Client: What is the target, and where does the binder sit?

Consultant: It is a DCC family thiol-disulfide oxidoreductase from Spirulina, possibly just one domain of it. The site is a largely hydrophobic surface of helices and a loop, contacted by helices 1 and 4 of an 80-residue minibinder. All structures and binding effects here are computed, not measured.

Client: The target sequence is: MANPRYHVIYDGNCNLCVTFTQLLEQFDRGHLFDYTPMQDEATLAQWGIACQSGALGMILLDAQNPNHKWQGSAAAEEIARLLPLGDLFVQMYRNIPGMKPMGDRIYDQVRDNRYAWFGERESTYYSERRST

The starting binder, our initial working design, is: MSPKQFLILIGLKILIKIAANIDPELGEEIAEILAENDDDLEEAIEKMLERSQDDRYKGIRKILEIFLEEVREEEEEENN

In binder helix 1, Ile10 rests against target Phe89. Is binding preserved, improved or reduced following Ile10Ser?

Consultant: Reduced, in the prediction. Small, polar serine loses Phe89, and binder Ile14 and Ile18 leave target Phe20. Despite new contacts with target Met102 and Trp117, the lost hydrophobic cover probably costs more.

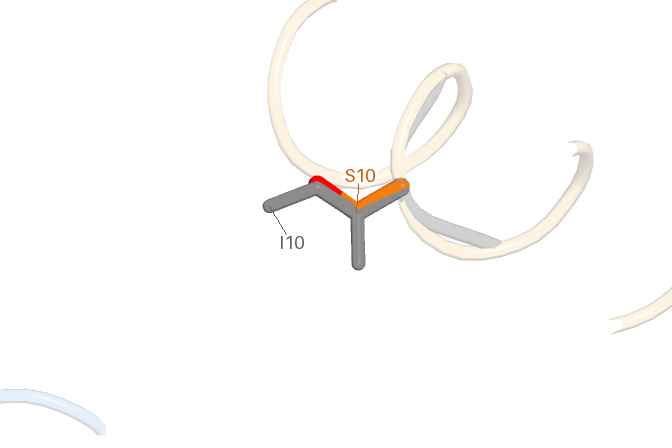
Ile10Ser, with the old binder overlaid on the new pose, old side chain gray and new orange; target residues, blue in the close-ups, are too distant to appear. Here and below, any dashes link polar atoms that lie close in one sampled model; the discussion ignores those that don't recur across predictions.

Client: Phe6 grazes target Met92, and Glu69, in helix 4, forms a salt bridge with target Arg105. Where does Phe6Tyr with Glu69Lys stand against the working design?

Consultant: Far behind in predicted binding, with no reliable placement on the target. Lysine would turn attraction to Arg105 into repulsion, though the tyrosine may also contribute.

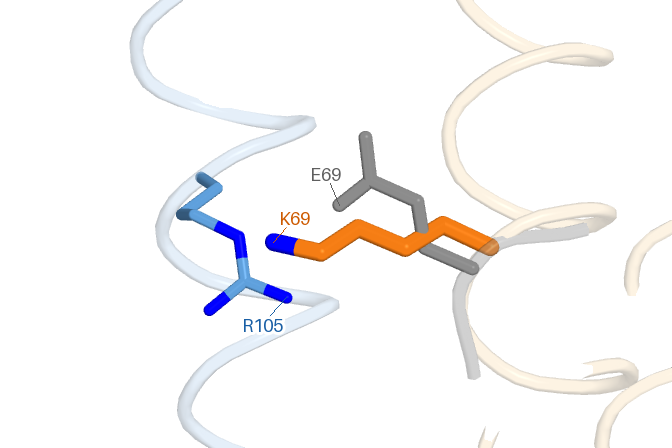
Glu69Lys with target Arg105.

Client: In helix 4, Gly59 skims target Trp117 and Phe118, while Phe67 lies against target Met102 and Ile106. Does Gly59Lys with Phe67Tyr weaken binding?

Consultant: Yes, greatly, as modelled. Lys59 reaches Trp117 and Tyr67 keeps the same partners, but binder Lys62 nears the like-charged target Arg105. Helix 1 loses target Phe20 and its hydrogen bond from Asn21 to target Thr19. Added bulk may unseat the binder.

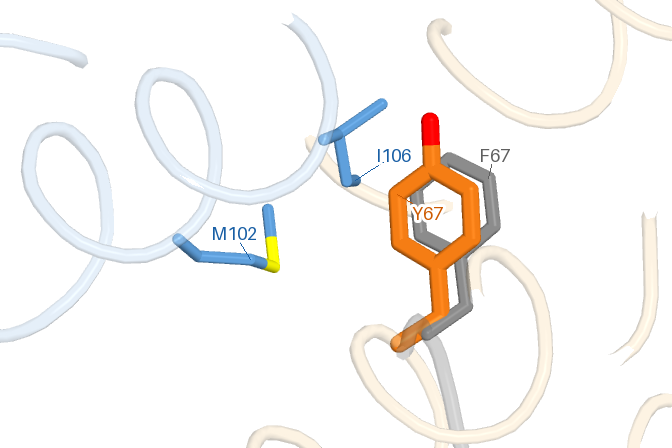
Phe67Tyr with target Met102 and Ile106.

Client: Ile8, in helix 1, contacts target Met99. Is Ile8Thr, with Phe6Arg at the edge of target Met92, an improvement?

Consultant: No, it is predicted to be a large step backward, without a dependable pose. Both changes bring polar groups toward methionines, which plausibly prefer hydrophobic neighbours.

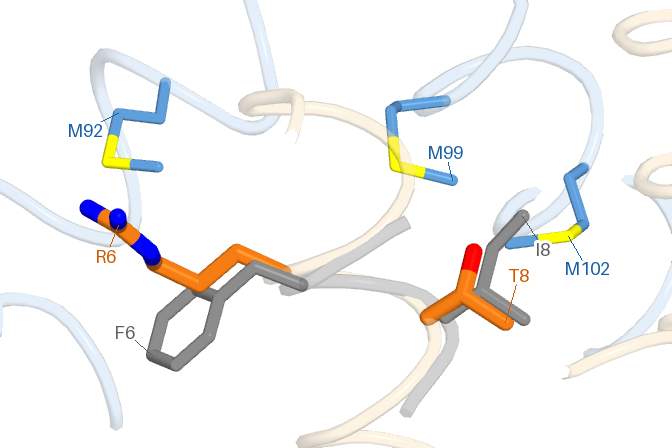
Ile8Thr and Phe6Arg with target Met92, Met99 and Met102.

Client: Pro3 and Lys4 begin helix 1 against target Ile96. Lys4 also touches target Met99 and hydrogen-bonds to the target's Pro97 backbone. What happens to binding with Pro3Phe, Lys4Ile and, at the salt bridge, Glu69Asn?

Consultant: It is predicted to fall. The binder shifts, and none of the new residues holds a lasting contact. Helix 1 gains target Asn15, Thr19 and Leu23 but slips off Met92 and Met99, suggesting that its starting end has lost its anchor.

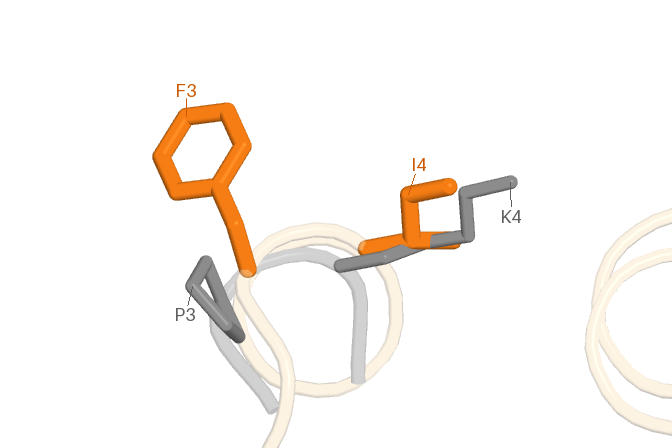
Lys4Ile and Pro3Phe, with the old binder overlaid on the new pose and no target residue near enough to draw.

Client: Along helix 4, Lys58 brushes target Trp117, Ile63 meets target Ile106, and Glu70 lies against target Gly98, Met99 and Met102. Where do Lys58Tyr, Ile63Val and Glu70Trp together leave us?

Consultant: Far behind, by the prediction, and with no trustworthy arrangement. Tryptophan may crowd the target's loop, or valine may fall short of Ile106; the effects cannot be separated.

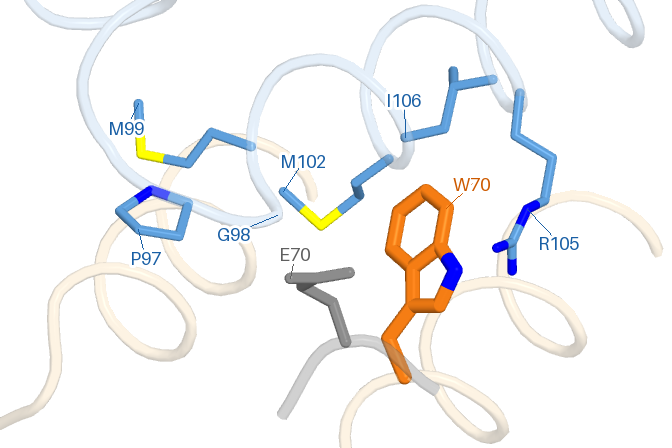
Glu70Trp with target Pro97, Gly98, Met99, Met102, Arg105 and Ile106.

Client: Does binding weaken with Ile8Glu, beside target Met99, plus Gly59Glu, near target Trp117 and Phe118?

Consultant: Yes, sharply in the prediction, which yields no convincing complex. Both changes put negative charge by nonpolar surfaces, where shedding water is probably costly.

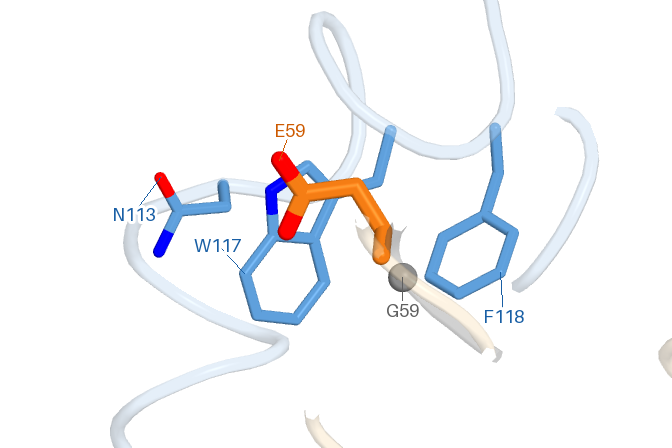
Gly59Glu, overlaid on the earlier design's pose, with target Asn113, Trp117 and Phe118.

Client: Lys17, in helix 1, leans on target Leu23. Is Lys17Leu an improvement?

Consultant: Yes, a predicted improvement, and it becomes the working design. Leu17 has no persistent target partner, so contacts do not explain the gain. Leucine favors helices and might steady this one.

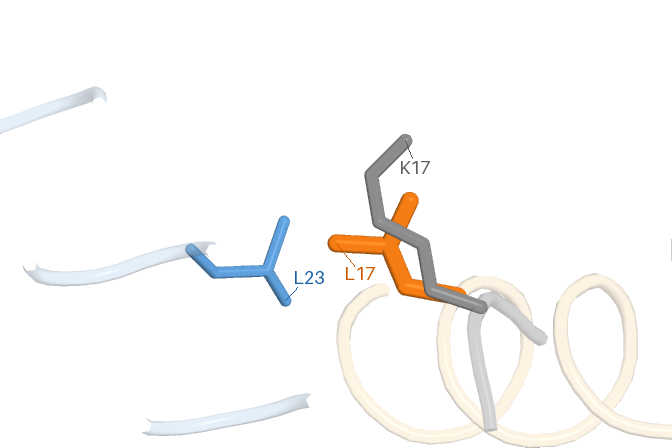
Lys17Leu with target Leu23.

Client: Ile8 touches target Met99, whereas Lys47, in helix 3, has no regular target partner. Do Ile8Met and Lys47Leu preserve, improve or reduce binding?

Consultant: They improve predicted binding, and both are carried forward. Met8 keeps Met99 and adds target Met102, although binder Glu70 loses Met99. A long, flexible, nonpolar side chain plausibly suits these methionines. Leu47 stays off the target but could contribute indirectly.

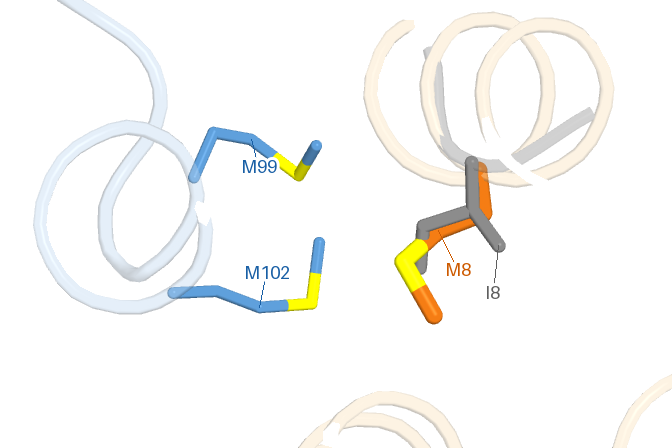
Ile8Met with target Met99 and Met102.

Client: Leu7, in helix 1, nestles among target Phe89, Met92 and Met99. Where does Leu7Val stand?

Consultant: About level in predicted binding, so Leu7 stays. Valine keeps those partners and adds target Tyr93. Gains elsewhere, including binder Ile63 meeting target Val110, may offset losing Lys4's hydrogen bond and Ile18's contact with target Phe118.

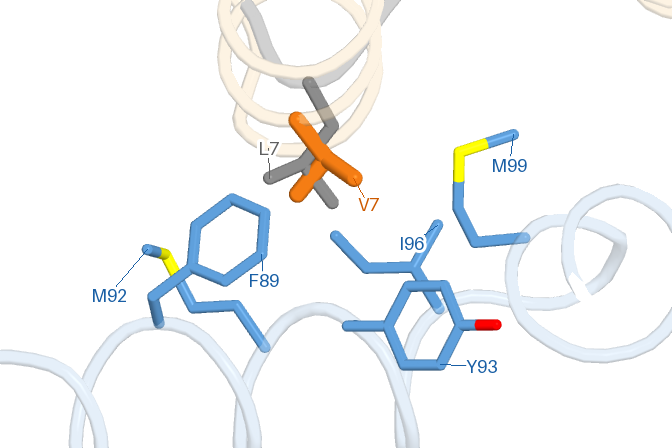
Leu7Val with target Phe89, Met92, Tyr93, Ile96 and Met99.

Client: Phe67 still faces target Met102 and Ile106. Does Phe67Tyr alone weaken binding?

Consultant: Yes, the prediction is weaker. Tyrosine retains both partners, but binder Met8 loses Met102. The added hydroxyl probably fits poorly in this hydrophobic spot, which may also explain part of the earlier loss alongside Gly59Lys.

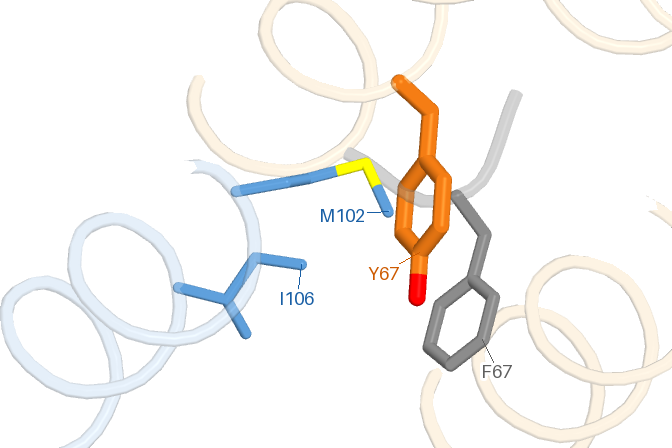
Phe67Tyr with target Met102 and Ile106.

Client: Leu7 sits by target Phe89, Met92 and Met99, Gly59 near target Trp117 and Phe118, and Glu70 against target Gly98 and Met102. Is combining Leu7Arg, Gly59Met and Glu70Leu an improvement?

Consultant: No, a major predicted setback, with the binder's position left uncertain. Burying arginine's charge in a hydrophobic cluster is a likely cause, though the other changes may share the blame.

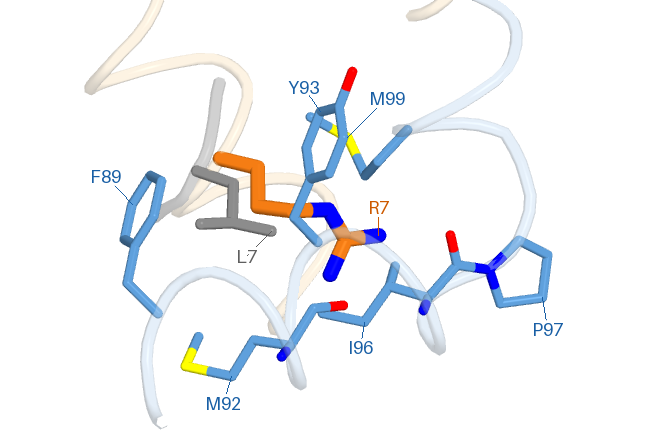
Leu7Arg, overlaid on the earlier design's pose, with target Phe89, Met92, Tyr93, Ile96, Pro97 and Met99.

Client: Lys4 contacts target Ile96, Met99 and the Pro97 backbone, and Ile63 contacts target Ile106. How does binding respond to Lys4Glu with Ile63Leu?

Consultant: It drops steeply in the prediction. Glu4 keeps only Ile96, and Leu63 trades Ile106 for target Phe118. Glutamate may be too short and polar to cover Met99, while leucine's different branching may spoil the fit at Ile106.

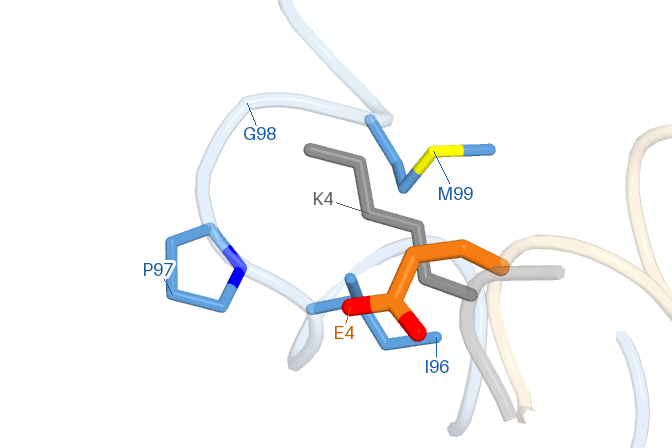
Lys4Glu with target Ile96, Pro97, Gly98 and Met99.

Client: Returning to Leu7, amid target Phe89, Met92 and Met99, where does Leu7Pro stand?

Consultant: Far behind, as computed. Proline retains just Met99, and binder Lys4 loses its hydrogen bond while Met8 leaves Met99. New helix 4 contacts with target Val110, Trp117 and Phe118 do not compensate. Proline probably both distorts the helix and underfills the cluster.

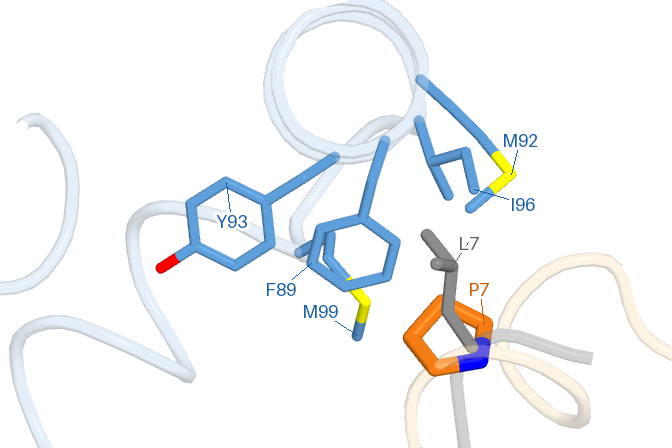
Leu7Pro with target Phe89, Met92, Tyr93, Ile96 and Met99.

Client: Glu69 pairs with target Arg105. Does Glu69Pro weaken binding?

Consultant: Yes, it is expected to. The salt bridge disappears, as does binder Lys4's hydrogen bond. The lysine and asparagine variants also fell behind, suggesting that the negative charge matters, although proline could additionally bend helix 4.

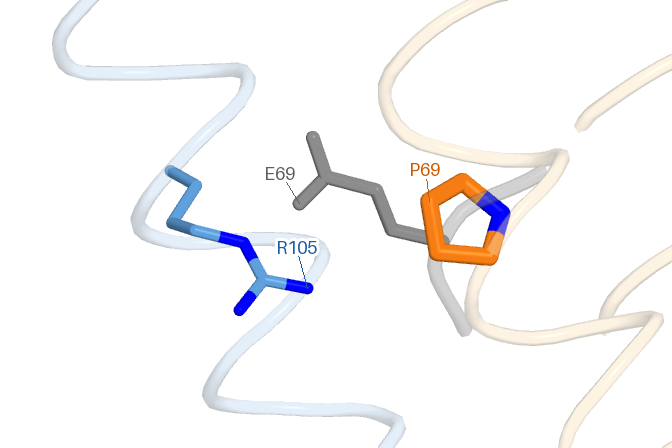
Glu69Pro with target Arg105.

Client: Lys4 lies along the target's Ile96 to Met99 stretch, Leu7 by target Phe89, Met92 and Met99, and Phe67 against target Met102 and Ile106. Is the Lys4Phe, Leu7Val and Phe67Met variant an improvement?

Consultant: Yes, predicted binding improves, and all three enter the working design. Phe4 covers Ile96 and Met99 without the hydrogen bond, Val7 meets Phe89, Ile96 and Met99, and Met67 keeps Met102. Binder Pro3, Lys62 and Ile63 gain target Ile96, Gln109 and Val110, respectively. Leu7Val alone was level, so the gain probably involves the other changes, perhaps through a snugger hydrophobic fit.

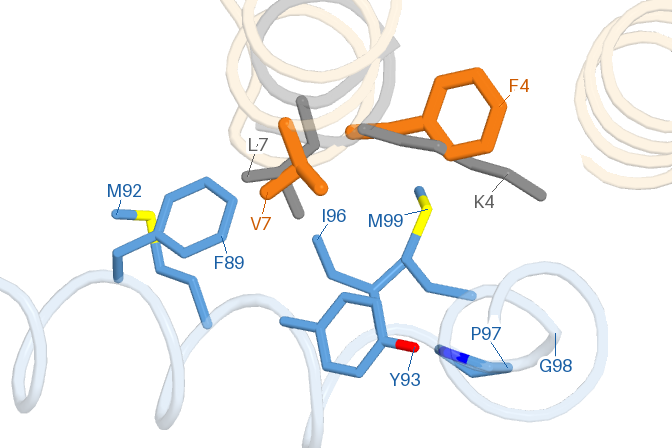
Leu7Val and Lys4Phe with target Phe89, Met92, Tyr93, Ile96, Pro97, Gly98 and Met99.

Client: Ile22, in helix 1, touches target Phe118. Is binding preserved, improved or reduced following Ile22Leu?

Consultant: Preserved, according to the prediction, so Ile22 stays. Leucine keeps Phe118. Binder Ile14 and Ile18 lose target Phe20, and Ile18 also loses Phe118, but new contacts, including Val7 with target Met92 and Ile60 with Phe118, seem to balance that.

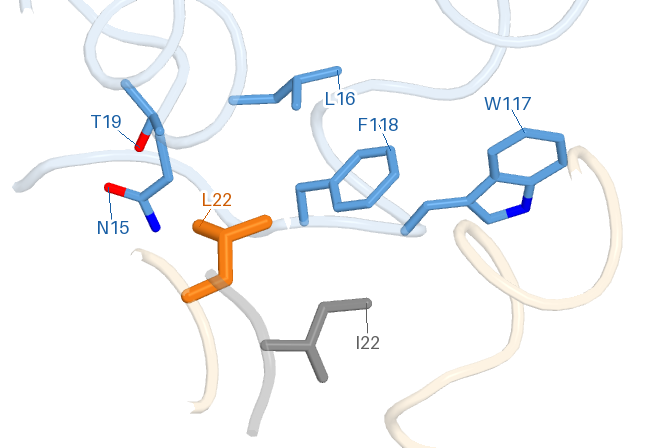
Ile22Leu with target Asn15, Leu16, Thr19, Trp117 and Phe118.

Client: Ile10 rests on target Phe89, and Gly59 just reaches target Trp117. Where does Ile10Leu with Gly59Leu stand?

Consultant: Far behind in the prediction, with no credible docking. Every variant enlarging Gly59 fared much worse, which hints at limited room there, but each carried other changes too.

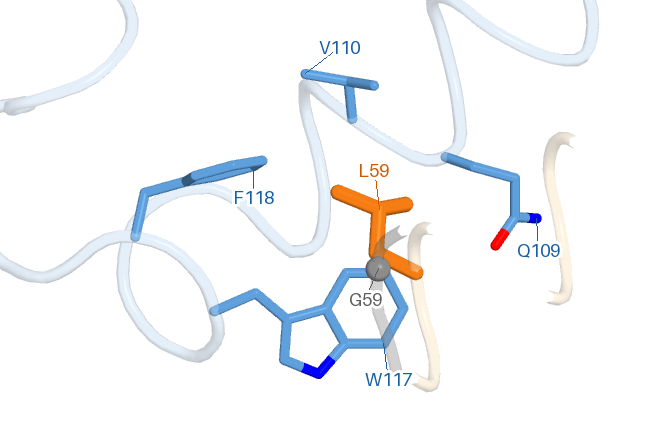
Gly59Leu with target Gln109, Val110, Trp117 and Phe118.

Client: Which design is best overall?

Consultant: The one carrying Lys4Phe, Leu7Val, Ile8Met, Lys17Leu, Lys47Leu and Phe67Met. Its predicted binding is far better than the starting binder's, and its interface is modelled with confidence.

Its sequence is: MSPFQFVMLIGLKILILIAANIDPELGEEIAEILAENDDDLEEAIELMLERSQDDRYKGIRKILEIMLEEVREEEEEENN

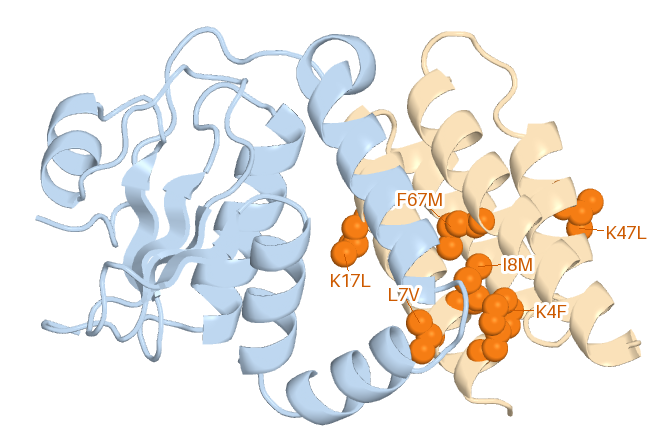
The whole final complex, target pale blue and binder pale orange, with side chains that differ from the start as orange spheres.

Client: So what does this target want from a binder?

Consultant: The predictions favor hydrophobic cover from two helices, with a few polar contacts. On binder helix 1, Phe4, valine or leucine at 7, Met8 and Ile10 cover target Phe89, Ile96, Met99 and Met102. Farther along, Ile14 and Ile18 meet target Phe20, Asn21 hydrogen-bonds to target Thr19, and isoleucine or leucine at 22 serves target Phe118. Leucine is favored over lysine at 17, for unclear reasons.

On helix 4, they favor Ile63 and Ile66 against target Ile106, methionine or phenylalanine at 67 against target Met102, and Glu69 opposite target Arg105.

The changes to avoid, judging from single-change predictions, are serine at 10, tyrosine at 67 and proline at 7 or 69. Combined variants also argue, less firmly, against charged or polar residues at 6, 7 and 8, glutamate at 4, replacing Ile63 or Glu70, and anything larger than glycine at 59.